Designing a nanobody against a stress-response A/B barrel protein

The target is a stress-response A/B barrel domain-containing protein from Rubrobacteraceae, possibly just one domain of it.

Target sequence: MVDHLVLFTVKGDARAEDVEDLLASLQGLKKEIPDVIDLSVGENFSERAQGYTHGLFARFRTVDDLRSYISHPEHLAVVEKLDALTTGRLVVDYDHEL

Starting nanobody, numbered sequentially along the chain: QVQLVESGGGSVQAGGSLRLSCAASGSEISPDVMGWFRQAPGKEREGVAALNLELAKAYYADSVKGRFTVSLDNAKNTVYLQMNSLKPEDTALYYCAALVFDDDGKSESGYKFYWGQGTQVTVSA

Modelled complex:
Amino acid sequence: MVDHLVLFTVKGDARAEDVEDLLASLQGLKKEIPDVIDLSVGENFSERAQGYTHGLFARFRTVDDLRSYISHPEHLAVVEKLDALTTGRLVVDYDHEL
Amino acid sequence: QVQLVESGGGSVQAGGSLRLSCAASGSEISPDVMGWFRQAPGKEREGVAALNLELAKAYYADSVKGRFTVSLDNAKNTVYLQMNSLKPEDTALYYCAALVFDDDGKSESGYKFYWGQGTQVTVSA
């Protein structure tokens, strides 16, 4: 299994409606991209957030499935939105056995 | 810099076919993904098809799967989109895009998109 963790920081001047659309678009990737086993995204409510406002989790069977997800046109369209609305991202990808 | 020039757009009746071309120049840059996006009036730009050049794999949005085919001619640095069984809802401005995985150490620079100017496709009922 491969887990894909993304922390990101929404711009302080981002419009609420645009952020809601981004989150809906990210959540929709589970349905749109068959490689995705599970996906979730949400606001970071931790007191130890270090400026990251949101987190995304996605799970794949293999590294090749993650690479397929990254290259998928539905994912690329959402990345364009993400880039416009955020100031930074931190990504962690790791293998594991359940 | 990568420069992308689309061609092959036009008007066609529903059920017809078109073939879009995207010529890439600036060969010192090697894209990781080449793809097609579209934007209909009043709608957001959406991903249509993409080709991962390293994996040699094509990916499609569900709305076009089975009808559209993306392919590459390496000798001409040209990506094609064959569009069959066209529907009025395929009417849009079609963009070619190149994606370069940027590793210059900036977190916001994980990907870099290069866009063509677009070619119009109009499908009449």

All structures and binding effects here are computed, and only experiments could confirm them.

1. Problem: What does N52S do in the binder's CDR2? Solution: Predicted binding is essentially unchanged. N52 hydrogen-bonds to target S71, whereas the shorter serine only grazes it, and binder Y111 loses touch with target I70. The bond appears dispensable, and the starting design remains the running best.

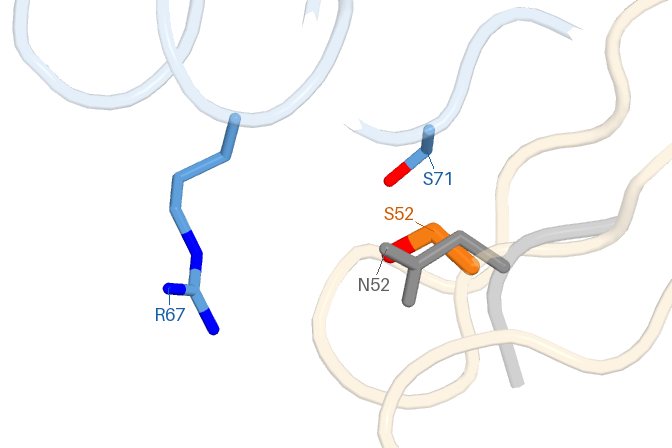
N52S near target R67 and S71, with the old side chain gray, the new one orange and target residues blue. Only one of the repeated predictions is pictured each time, with dashes for its possible hydrogen bonds; the description keeps to bonds found in a majority of the models.

2. Problem: How does F101G, which removes a ring from CDR3, fare? Solution: It ranks level with the running best and is not kept. F101 rests against target I70. Glycine makes no lasting contact, and binder Y111 also leaves I70, so this hydrophobic contact seems to contribute little.

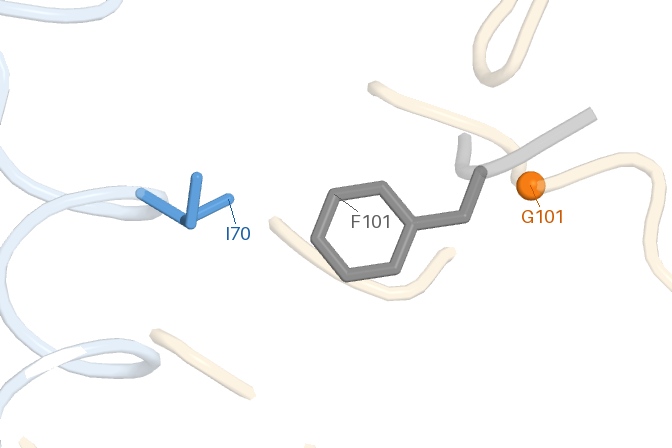
F101G beside target I70.

3. Problem: What follows from F101M+F113S, both in CDR3? Solution: Predicted affinity falls sharply, and the pair is dropped. F101 lay against target I70, and F113 against L76 and V79, but the mutant cannot be placed reliably. Since position 101 tolerated glycine, losing the F113 ring is the likelier cause, though this trial does not isolate it.

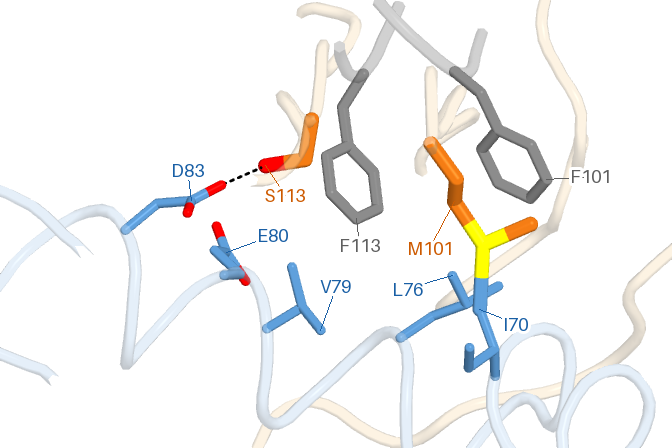
F101M+F113S with target I70, L76, V79, E80 and D83.

4. Problem: What happens with V33W in CDR1? Solution: The mutant is a much poorer predicted binder and is set aside. V33 sits against target S71, and with tryptophan no dependable binding arrangement emerges. The large ring may simply not fit beside the target helix.

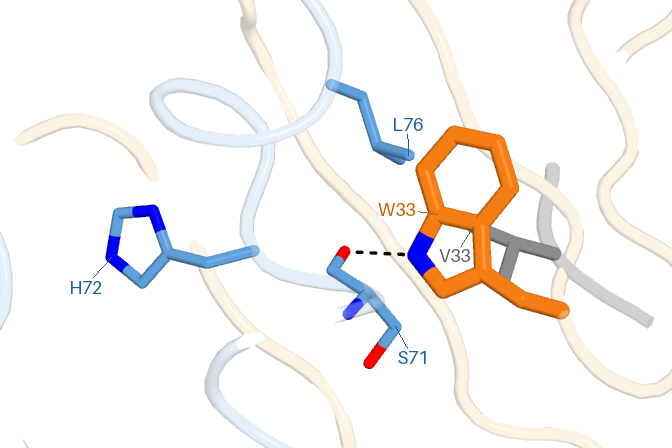
V33W near target S71, H72 and L76.

5. Problem: How does adding a hydroxyl through F113Y affect the design? Solution: It ranks worse, so phenylalanine stays. F113 touches target L76 and V79, while the tyrosine variant has no trustworthy placement. A polar tip may be hard to accommodate near these greasy side chains.

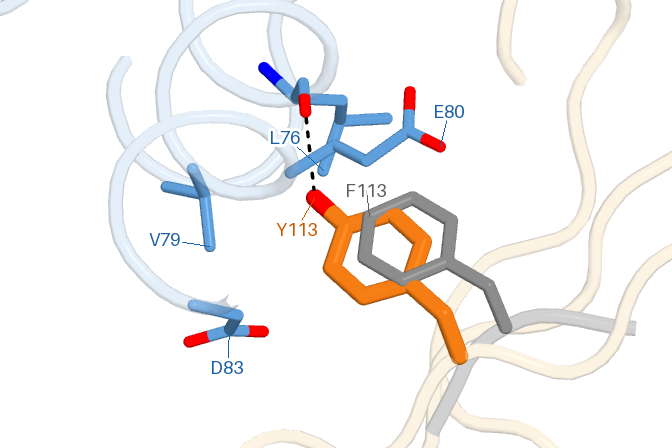
F113Y with target L76, V79, E80 and D83.

6. Problem: What comes of L99I+G110F in CDR3? Solution: Predicted binding is much stronger, and this becomes the running best. I99 touches target L76 as leucine did. G110 had no stable contact, but F110 lies against target L82 and R89 and hydrogen-bonds to D83 through its backbone. Binder Y111 also gains contact with target L76, and binder W115 a hydrogen bond to target E80. The ring plausibly anchors the loop between helix and strand, although neither mutation is tested alone.

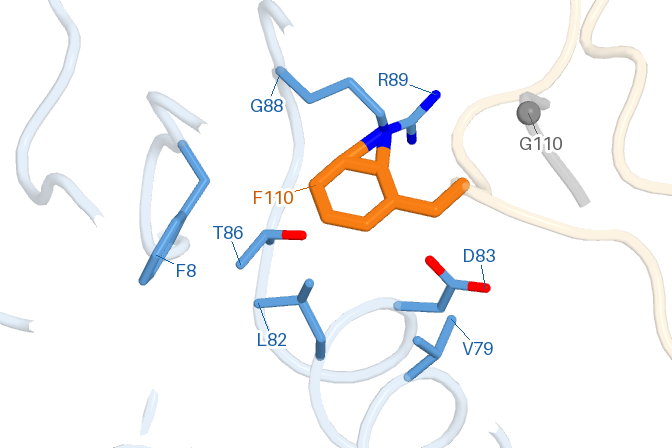
G110F among target F8, V79, L82, D83 and R89.

7. Problem: What does the smaller side chain of Y111V do in CDR3? Solution: Predicted affinity rises, and the mutation joins the running best. Y111 spanned target I70, H75, L76 and V79, while valine touches V79 and D83. Binder F101 now reaches target L76, binder E108 meets target T87, and binder S109 hydrogen-bonds to target D83, although binder V33 eases away from target S71. Removing the bulky ring may let the whole loop settle better.

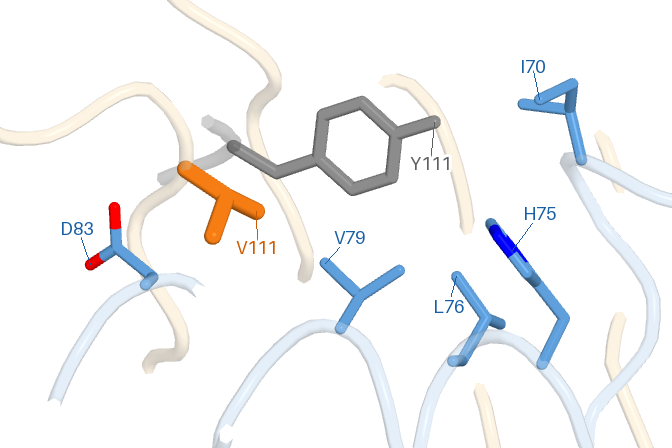
Y111V with target I70, H75, L76, V79 and D83.

8. Problem: How does the CDR3 pair S109Q+F113H compare? Solution: Predicted binding is weaker, and neither mutation is kept. S109 bonded to target D83, whereas glutamine only brushes R89. H113 retains the contact F113 now makes with target E80 and adds a hydrogen bond to the L76 backbone. Meanwhile binder F110 loses target V79, L82 and its bond to D83. The loop may be less well seated, but either mutation could be responsible.

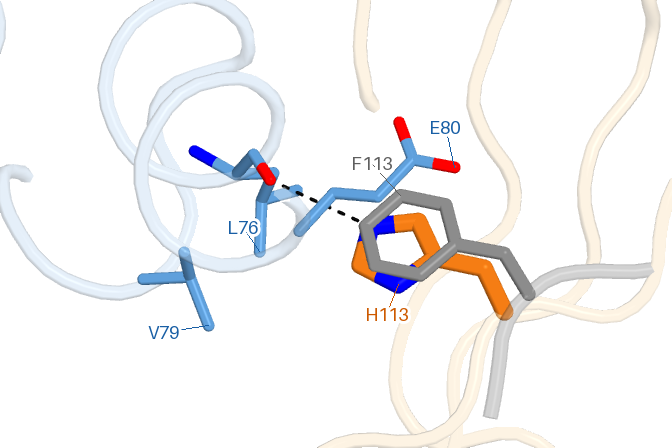
F113H near target L76, V79 and E80.

9. Problem: What is the effect of S109Y+V111G in CDR3? Solution: Predicted affinity holds steady, so the running best stands. Y109 gives up serine's bond to target D83 and only skims D83 and R89. G111 trades valine's contacts with target V79 and D83 for a backbone bond to D83. Binder S107 gains a backbone bond to target R89, binder F110 exchanges target V79 for V6, and binder E108 leaves target T87. Backbone bonds may offset the lost side-chain contacts.

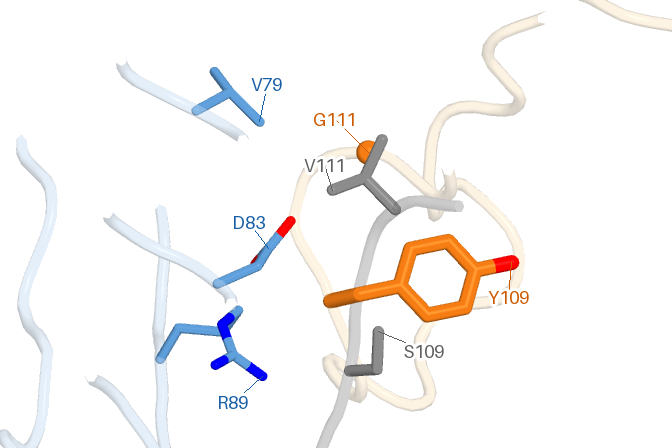
S109Y+V111G with target V79, D83 and R89.

10. Problem: Where does V33S in CDR1 leave the design? Solution: It ranks much as before and is not adopted. V33 by now only grazes target S71 and L76, and serine has no persistent contact. Binder R45 also loses its salt bridge to target E80 without evident cost. Together with V33W, this suggests position 33 mainly needs to stay small.

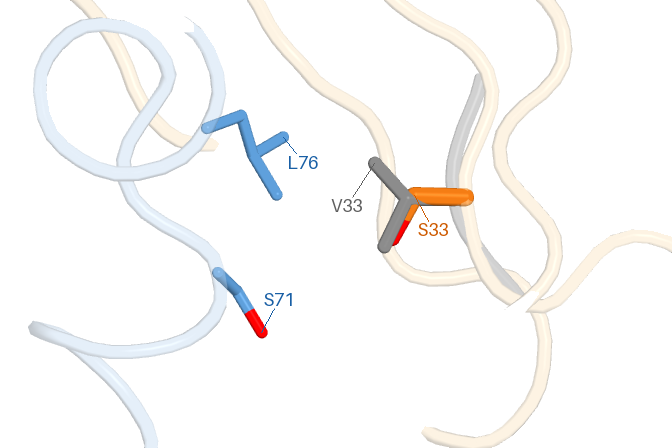
V33S near target S71 and L76.

11. Problem: What results from replacing CDR3 rings through F101N+F110A? Solution: Predicted binding is far weaker, and both phenylalanines stay. F101 touched target I70 and L76, and F110 touched V79, L82, D83 and R89. Neither replacement holds a contact. Binder E108 also loses target T87 and R89, and binder S109 its bond to target D83. Losing F110 probably matters more, though F101 was shown to be dispensable only in the starting design.

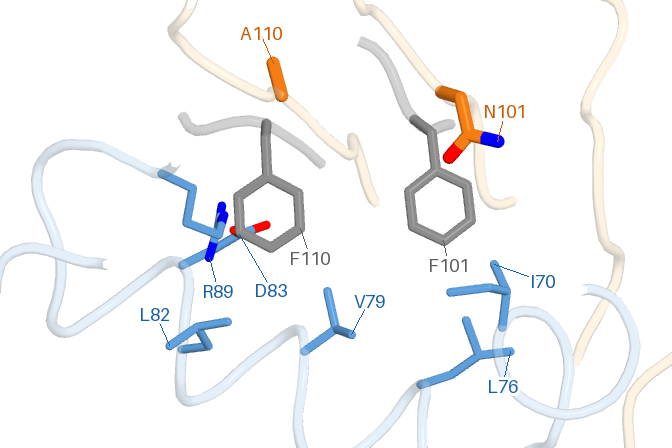
F101N+F110A with target I70, L76, V79, L82, D83 and R89.

12. Problem: What does S109H bring to CDR3? Solution: The design is an equally good predicted binder, and serine stays. Histidine preserves the hydrogen bond to target D83 and also leans against that residue. Either side chain can donate to a carboxylate, and the extra contact brings no clear benefit.

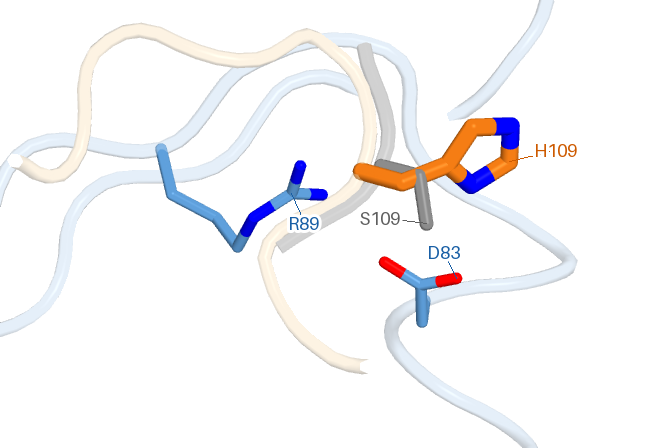
S109H near target D83 and R89.

13. Problem: How do the charge changes of E108S+F110R play out in CDR3? Solution: Predicted affinity barely moves, and the pair is not carried forward. E108 touched target T87 and bonded through its backbone to R89, while serine only skims that strand. R110 replaces the ring's packing with hydrogen bonds to the target backbone at D83 and T86. Binder S109 and V111 lose their earlier contacts with target D83 but gain backbone bonds to R89 and D83, respectively. A long polar side chain can apparently anchor the loop another way.

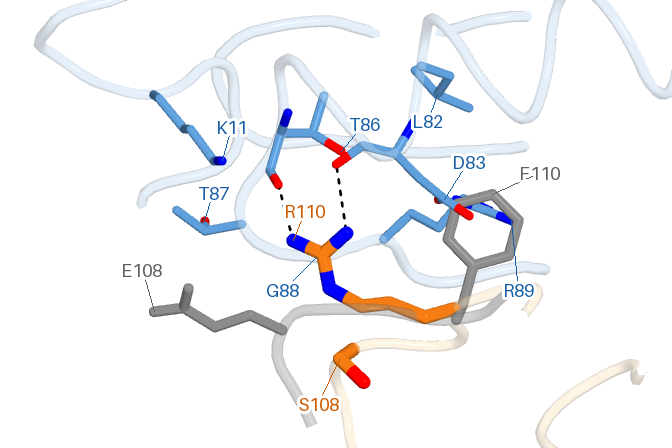
E108S+F110R with target L82, D83, T86, T87 and R89.

14. Problem: What about E108S+V111T in the same loop? Solution: Its ranking is about the same, leaving the running best in place. S108 lets go of target T87 and R89. T111 keeps valine's contact with target V79, bonds to R89 and makes a backbone bond to D83. Binder F113 gains target V79, while binder F110 loses target V79, L82 and its bond to D83. F110 lost the same contacts in trial 8, so those losses alone do not explain that decline.

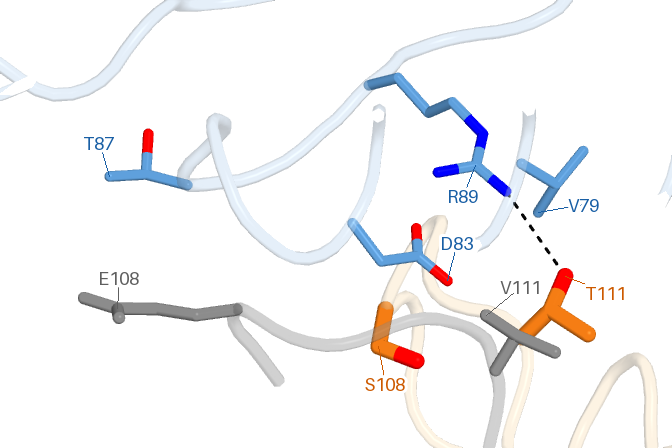
E108S+V111T with target V79, D83, T87 and R89.

15. Problem: What happens when CDR2 and CDR3 change together in A50Q+F113H? Solution: The design ranks far worse and is discarded. Q50 touches target P73 as alanine did, and H113 adds a hydrogen bond to the existing contact with target E80. However, the nanobody shifts. Binder V33 and N52 press against target S71 and binder E54 meets target R67, while framework F37 leaves target L76 and A77. The longer glutamine may force this movement, but its effect cannot be separated from that of histidine.

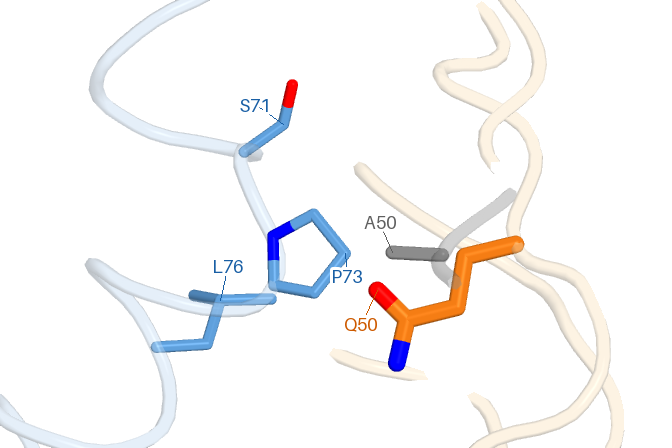
A50Q near target S71, P73 and L76.

16. Problem: How does the polar CDR3 mutation V111Q perform? Solution: Predicted binding is no stronger or weaker, and valine stays. Valine touched target V79 and D83. Glutamine lies along L76 and V79, bonds to the L76 backbone and uses its own backbone to bond to D83. Binder E54 gains a salt bridge to target R67, and binder Y59 a bond to target S68. Against that, binder E108 leaves target T87, and the bond from binder S109 to target D83 becomes simple contact. The gains and losses seem to cancel.

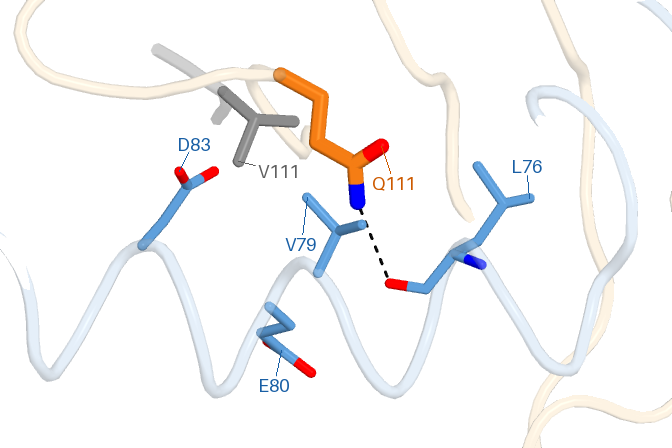
V111Q with target L76, V79, E80 and D83.

17. Problem: What does F110Q+V111G do to CDR3? Solution: Predicted affinity falls, and the pair is not kept. Of the target residues F110 touched, glutamine retains only R89, and G111 loses V79 and merely brushes D83 and R89. Binder E108 and S109 lose their holds on target T87, R89 and D83. Since V111G was tolerated in trial 9, F110Q is the likelier cause, although the combination may matter.

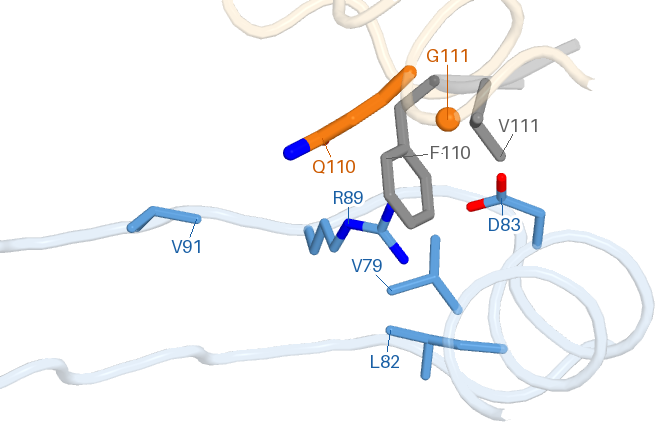
F110Q+V111G with target V79, L82, D83, R89 and V91.

The best design overall comes from trial 7. It carries L99I+G110F+Y111V and is a far better predicted binder than the start, with a confidently modelled interface.

Final sequence: QVQLVESGGGSVQAGGSLRLSCAASGSEISPDVMGWFRQAPGKEREGVAALNLELAKAYYADSVKGRFTVSLDNAKNTVYLQMNSLKPEDTALYYCAAIVFDDDGKSESFVKFYWGQGTQVTVSA

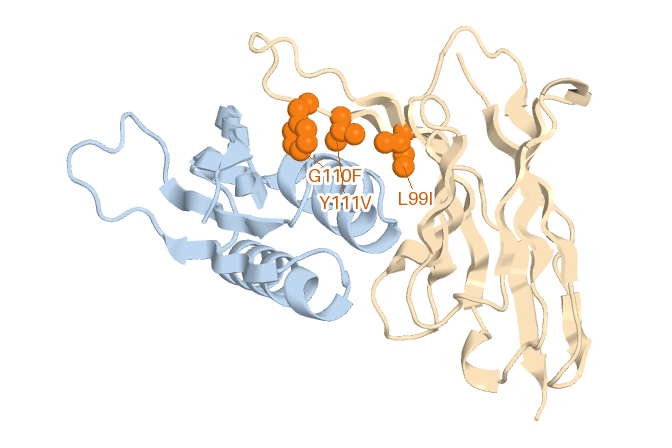
The whole final complex, with the target pale blue, the binder pale orange and side chains that differ from the start as orange spheres.

The predictions favor a binder that covers the target helix from L76 to D83 and reaches the strand at T87 and R89. Binder position 110 appears to be the main anchor, with phenylalanine against target V79, L82 and R89. Arginine is a comparable substitute alongside E108S, whereas the pairs containing alanine or glutamine there rank worse. At binder position 111, valine is favored over tyrosine, and glutamine does about as well, as do threonine and glycine in the pairs tried. Binder positions 52, 108 and 109 tolerate the loss of individual contacts.

Around this anchor, the modelled interface places binder F37, I99 and F101 against target L76, and binder R45, F113 and W115 at target E80. The predictions favor keeping phenylalanine at binder position 113, where every design with a replacement ranks worse, and avoiding bulk at position 33 and possibly 50. Extra hydrogen bonds alone do not reliably raise predicted affinity.